The target is a TerD domain-containing protein.

Target sequence: MSTTLQTGHRINLEKSAPGLKRVRIGLGWKVNAAAGHAFDLDSSVFLCRKDADDHPVMISNAHFVYYNHTTSPDGAVVHSGDNRTGDKDGDDEVITVDLAKVDAAVMEMPIVVTIHEAEARKQNFGSVSGAYVKVYNDDTGETIAEYNLNEDYSDKTALQFGSLYRKDGEWRFQAVGAGFKLNLATFIRKLGGTV

Starting minibinder sequence: GELDVKGLSYKEMNEALDKALDEAEQAYYAAGKSPEAKKKYRARIAELSRKFFEYMAEYRARQ

Predicted complex (target, then binder):
Amino acid sequence: MSTTLQTGHRINLEKSAPGLKRVRIGLGWKVNAAAGHAFDLDSSVFLCRKDADDHPVMISNAHFVYYNHTTSPDGAVVHSGDNRTGDKDGDDEVITVDLAKVDAAVMEMPIVVTIHEAEARKQNFGSVSGAYVKVYNDDTGETIAEYNLNEDYSDKTALQFGSLYRKDGEWRFQAVGAGFKLNLATFIRKLGGTV
Amino acid sequence: GELDVKGLSYKEMNEALDKALDEAEQAYYAAGKSPEAKKKYRARIAELSRKFFEYMAEYRARQ
Repeated sequence: MSTTLQTGHRINLEKSAPGLKRVRIGLGWKVNAAAGHAFDLDSSVFLCRKDADDHPVMISNAHFVYYNHTTSPDGAVVHSGDNRTGDKDGDDEVITVDLAKVDAAVMEMPIVVTIHEAEARKQNFGSVSGAYVKVYNDDTGETIAEYNLNEDYSDKTALQFGSLYRKDGEWRFQAVGAGFKLNLATFIRKLGGTV
Repeated sequence: GELDVKGLSYKEMNEALDKALDEAEQAYYAAGKSPEAKKKYRARIAELSRKFFEYMAEYRARQ
């Protein structure tokens, strides 16, 4: 019973999947690499509170999860760090969220993909096709929602695929599809972190 | 409806869009998910998604 999302579409995960306890976020893409530097995409999840203006702000500098820091401080969010074979759904990167373990202060979790050393390597998302995010019920394997990033990102070096967020005590997902001309360090600062 | 998010704060825009999407979802379910209701739902979602996208383009330009 999956829903195909459009850009900006918000879905209540707990109403779509009653009894949902663990969410799996599957991310995928195809890189059309040219000769030269390796084309390295990394996913990150930021654990954010909301400020008075509803902007996401990282709880602390330890409150983001990526390949080199794979578990959130509350233990709720785990990055696989592994886009190898063995993933039955073929996703390039996988993040799991145990909803009950998420610290009560966390109100939004942006899901962002960046290109390693994109400026130095003169790389951007114009060389990436078929980018997607799928939201699964991890306990059943059922796909709850999927979003294909079909927009032109040819001048962008970071993409926010979506956000998990909580409103009125219920977890939701928003398909975002926002491109940025920045790197991971700058994205951390944008969310109130320091590097 | 005629949701206008221009000039809203980021918080007000999020609140308005969440409310509008919840209403669209409720209307779709109440109509029994018929093919006609699905078309209306998809058209509403496309409209709301465009409003979000336009708001965020202006919002990012201010950053």

All structures and outcomes here are computed predictions, and none has been tested by experiment.

We begin with K11T, which is predicted to impair binding. In the starting design, Lys11 sits on the binder's first helix and rests against the target's Asp54. With threonine there, the binder can no longer be placed with confidence. A long, positive side chain probably suits this acidic loop better than a short, branched one, and we keep the lysine.

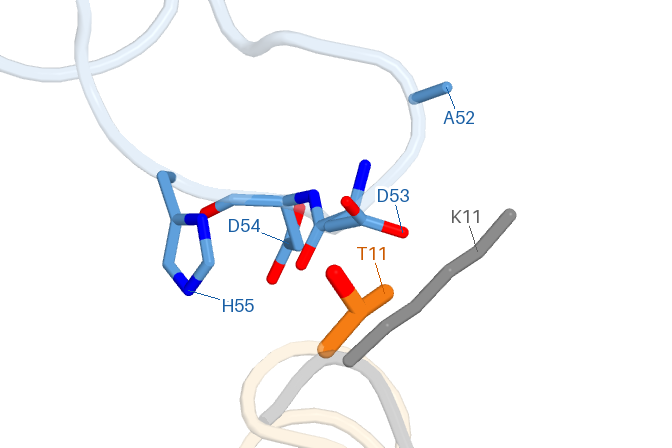
K11T is laid onto the earlier design's pose, with the old side chain in gray, the new one in orange and target residues Ala52, Asp53, Asp54 and His55 in blue. Dashes in these pictures mark polar contacts in a single prediction; the discussion ignores those that don't recur across predictions.

On the second helix, S49Q also comes out behind in the prediction. The binder's Ser49 hydrogen-bonds to the backbone of the target's Thr7. Glutamine can make hydrogen bonds too, but it may be too long for so close an approach. The variant's pose is uncertain, so that remains an inference. Serine stays.

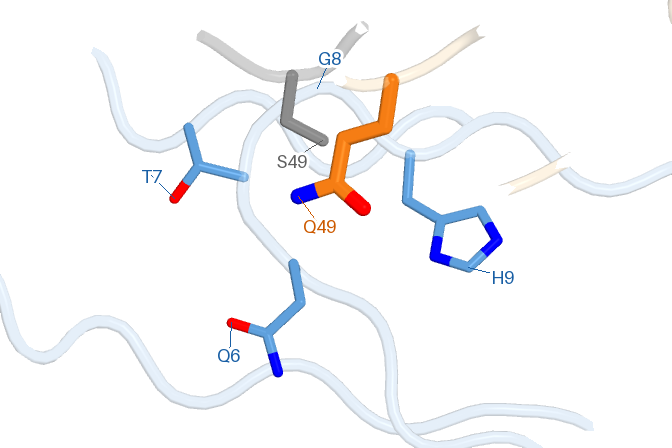
S49Q is shown beside target residues Gln6, Thr7, Gly8 and His9.

Y41A, on the same helix, gives a poorer predicted binder. Tyr41 offers a hydrogen bond to the target's His9, and alanine has neither the reach nor the hydroxyl to replace it. No reliable pose emerges, plausibly because this link helps to position the helix. The starting design is still the running best.

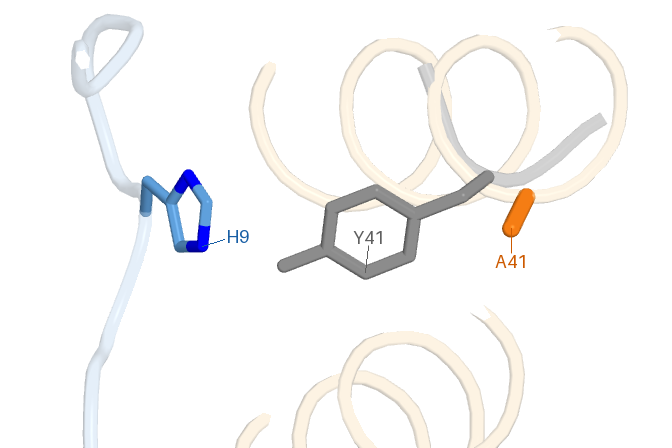
Y41A is overlaid on the earlier design's pose, next to the target's His9.

Back on the first helix, D22T brings a large predicted loss. The binder's Asp22 forms a salt bridge with the target's Arg172. Threonine is polar but uncharged, and the prediction cannot settle on a placement for this variant. That suggests the negative charge matters here, and we keep the aspartate.

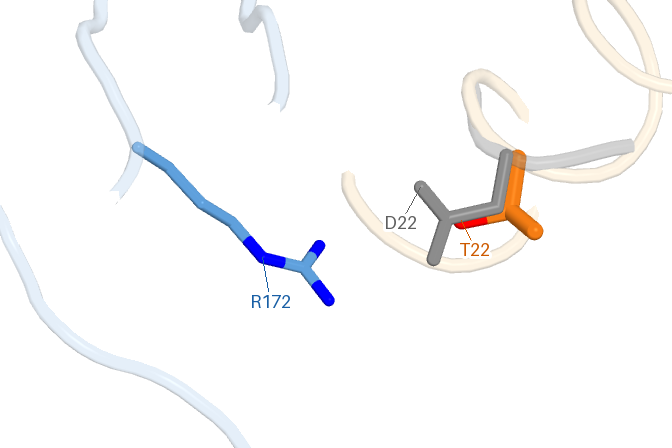
D22T is overlaid on the earlier design's pose, next to the target's Arg172.

Now take F53K, on the second helix, which is predicted to improve binding greatly. Phe53 only grazes the target's Thr7 and Glu151, whereas lysine lies against Thr7 and forms a salt bridge with Glu151. Next door, the binder's Phe52 trades its contact with the target's Gln174 for one with Thr7. The likely lesson is that lysine serves both partners, with a carbon chain for packing and a charged tip for the carboxylate. This variant becomes the running best.

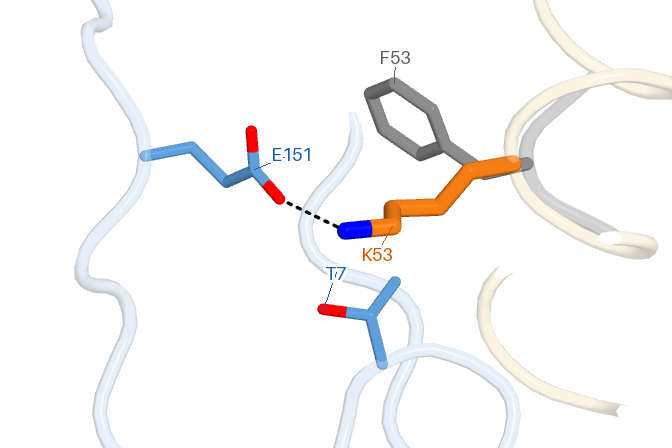
F53K is shown with target residues Thr7 and Glu151.

Building on it, F52Y comes out ahead in the prediction. The ring still lies against the target's Thr7 and Gly8, and the added hydroxyl makes a hydrogen bond to the target's Gln174. Elsewhere, the binder's Asp18 loses its packing against the target's Arg10 but retains the salt bridge. A ring with a polar tip seems to suit this partly polar surface, and we carry Tyr52 forward.

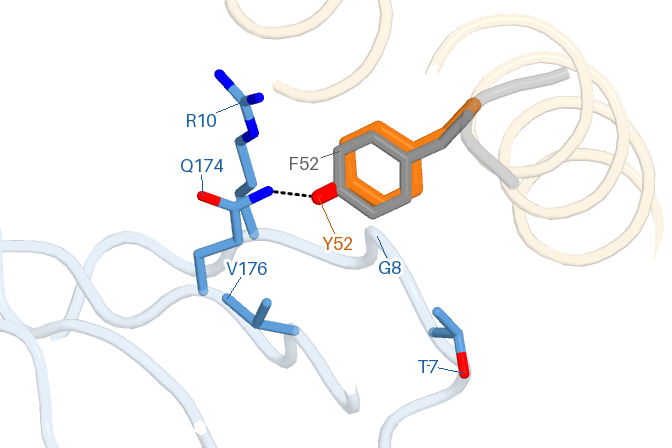
F52Y appears among target residues Thr7, Gly8, Arg10, Gln174 and Val176.

D18P, in the first helix, is far inferior by the score. Asp18 makes salt bridges with the target's Arg10 and Lys167 and a hydrogen bond to its Tyr165, while proline merely leans on Arg10. The damage spreads: the binder's Leu17 and Leu21 lose contact with Arg10, and its Asp22 loses the bridge to the target's Arg172. Proline removes the charge and probably distorts the helix too, though we cannot separate those effects. Asp18 stays.

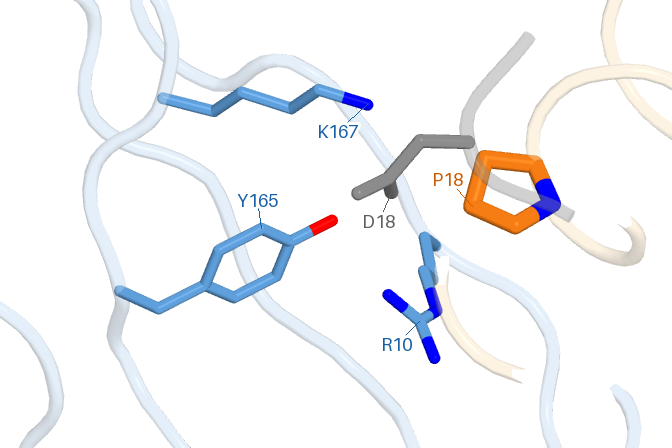
D18P is shown with target residues Arg10, Tyr165 and Lys167.

One position earlier, L17R makes a much poorer predicted binder. Leu17 nestles against the target's Arg10. The new arginine finds a hydrogen bond to the backbone of the target's Gly8, but it also puts a positive charge close to that of Arg10. Repulsion presumably outweighs the new bond, and we keep the leucine.

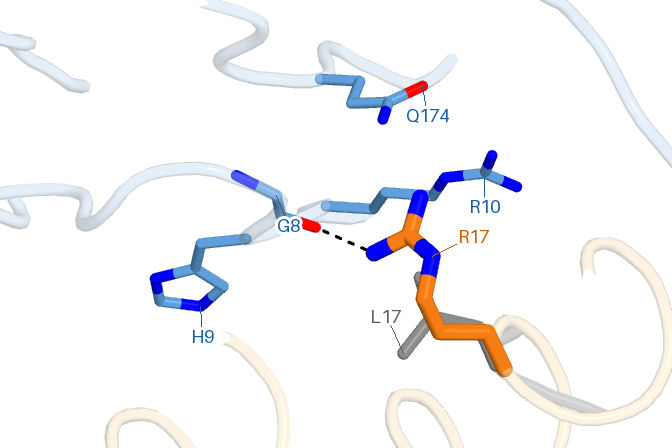
L17R is drawn with target residues Gly8, His9, Arg10 and Gln174.

A turn further along that helix, L21N is a predicted gain. Leu21 rests on the target's His9 and Arg10; asparagine stays against Arg10 and adds a hydrogen bond to its backbone. A small amide appears well matched to an available backbone group on this strand. The gain comes even though the binder's Tyr52 loses its hydrogen bond to the target's Gln174. Asn21 joins Tyr52 and Lys53 in the running best.

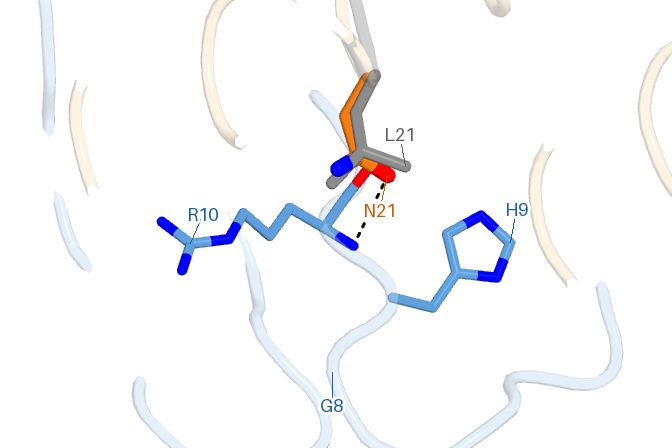
L21N is shown alongside target residues Gly8, His9 and Arg10.

Near the end of the second helix, R60I leaves predicted binding about the same. Arg60 only brushes the target's Ala178, and isoleucine makes similarly faint contact with Ala178 and Phe180. Neither side chain seems engaged enough for its chemistry to matter, so the running best is unchanged.

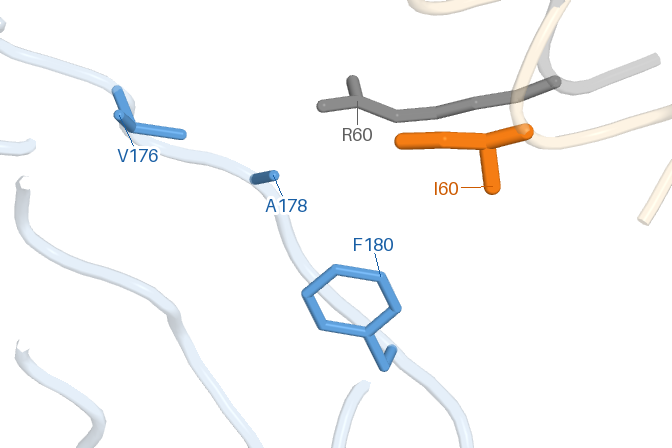
R60I is shown near target residues Val176, Ala178 and Phe180.

A46R, in the middle of that helix, comes out roughly level in the prediction. Alanine just skims the target's Gln6, and arginine, for all its length, does no more. The added charge apparently finds no partner, and we leave Ala46 in the binder.

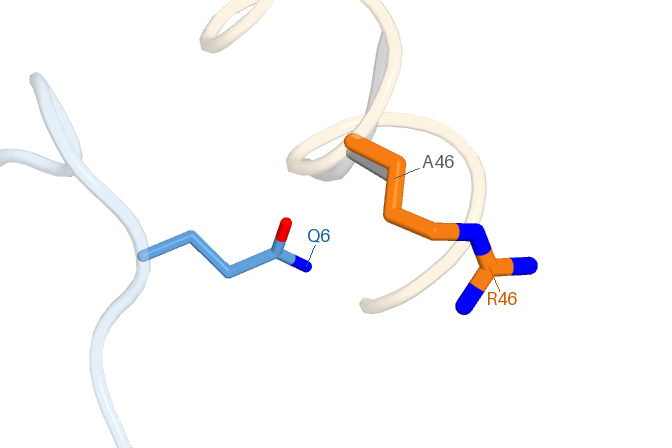
A46R is drawn beside the target's Gln6.

We return to binder position 17 with L17F, which is about equal by the score. Like leucine, phenylalanine lies against the target's Arg10, so this site seems to accept either uncharged, hydrophobic side chain. Notice that the hydrogen bond from the binder's Tyr52 to the target's Gln174 returns without a net benefit, which cautions us against crediting it too much. Leu17 is retained.

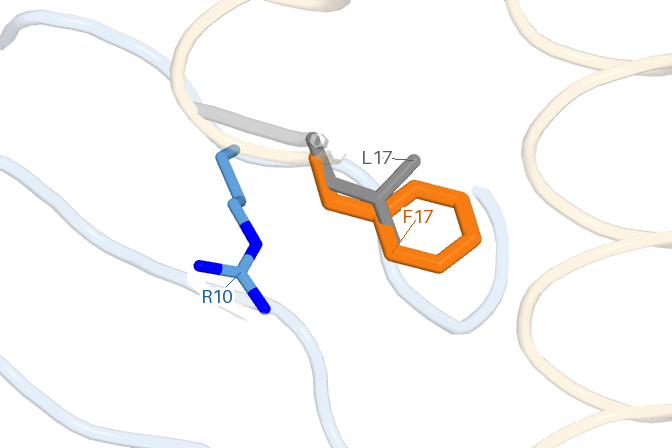
L17F is shown with the target's Arg10.

E25M, later in the first helix, brings neither a clear predicted gain nor a loss. Glu25 hydrogen-bonds to the backbone of the target's Asn12, while methionine instead settles against the target's Lys15 and Ser16. The binder's Tyr29 also loses its hydrogen bond to Ser16. New packing may roughly pay for the lost polar contacts, and the mutation is not carried forward.

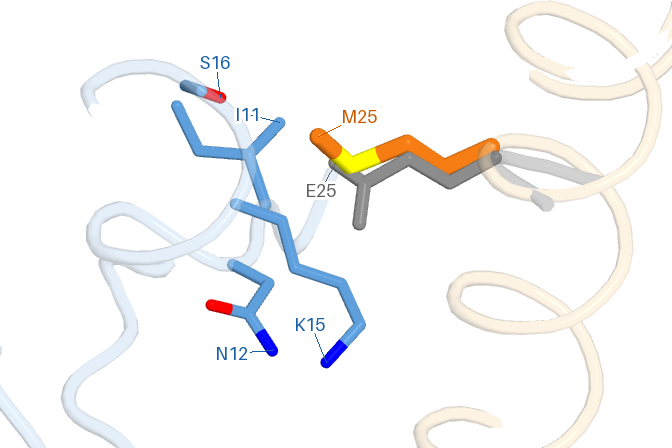
E25M appears with target residues Ile11, Asn12, Lys15 and Ser16.

With R42K, on the second helix, we get a comparable predicted binder. Arg42 reaches the backbone of the target's Thr4 with a hydrogen bond. Lysine keeps the charge but gives up that bond, and has only glancing contact with the target's Gln6. The bond probably contributes little, and Arg42 remains in the running best.

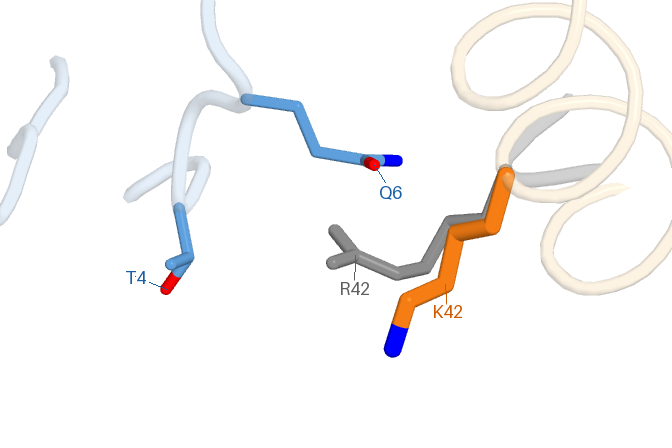
R42K is shown with target residues Thr4 and Gln6.

M13R, on the first helix, is predicted to impair binding. Met13 hardly meets the target's Arg10, but arginine brings a like charge close to it. The binder's Lys11 picks up contact with the target's Asp53, while the binder's Tyr59 loses its hydrogen bond to the target's His55. As at position 17, repulsion is a plausible cause, and we keep the methionine.

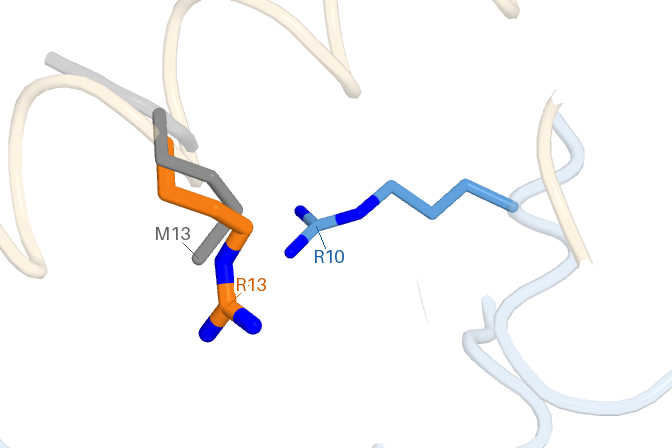
M13R is drawn next to the target's Arg10.

The best design overall therefore carries L21N, F52Y and F53K. It is a far better predicted binder than the start, and its interface is modelled with confidence.

Final sequence: GELDVKGLSYKEMNEALDKANDEAEQAYYAAGKSPEAKKKYRARIAELSRKYKEYMAEYRARQ

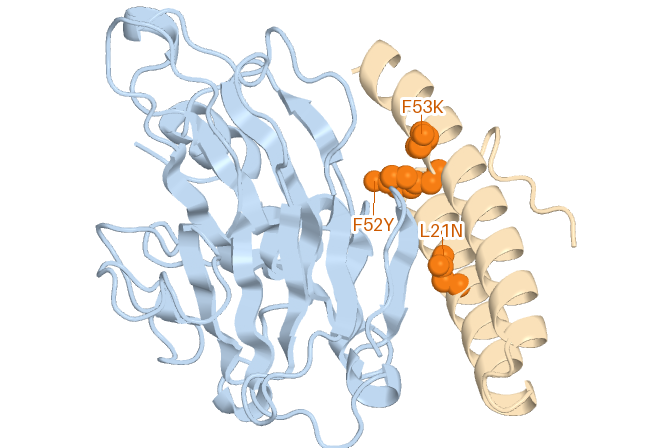
The whole final complex has the target in pale blue and the binder in pale orange, with side chains that differ from the start as orange spheres.

So what does this target want? On the binder's first helix, the predictions favor acidic residues facing the target's basic patch: Asp18 for Arg10 and Lys167, and Asp22 for Arg172. Around the target's Arg10 they otherwise favor uncharged side chains, with leucine or phenylalanine at binder position 17 and a backbone-binding asparagine at 21. The binder's Lys11 is preferred to threonine beside the target's Asp54, which the binder's Tyr10 and Asn14 also contact, though neither is varied here.

On the second helix, the predictions favor Tyr41 for the target's His9, a small Ser49 for the backbone of its Thr7, Tyr52 over its Thr7 and Gly8, and above all a positive Lys53 for its Glu151. Binder positions 25, 42, 46 and 60 tolerate the substitutions tried. What the predictions tell us to avoid is positive charge near the target's Arg10, proline at binder position 18, the loss of either aspartate at the basic patch, and side chains too short at 41 or too long at 49 to suit their hydrogen-bonding partners.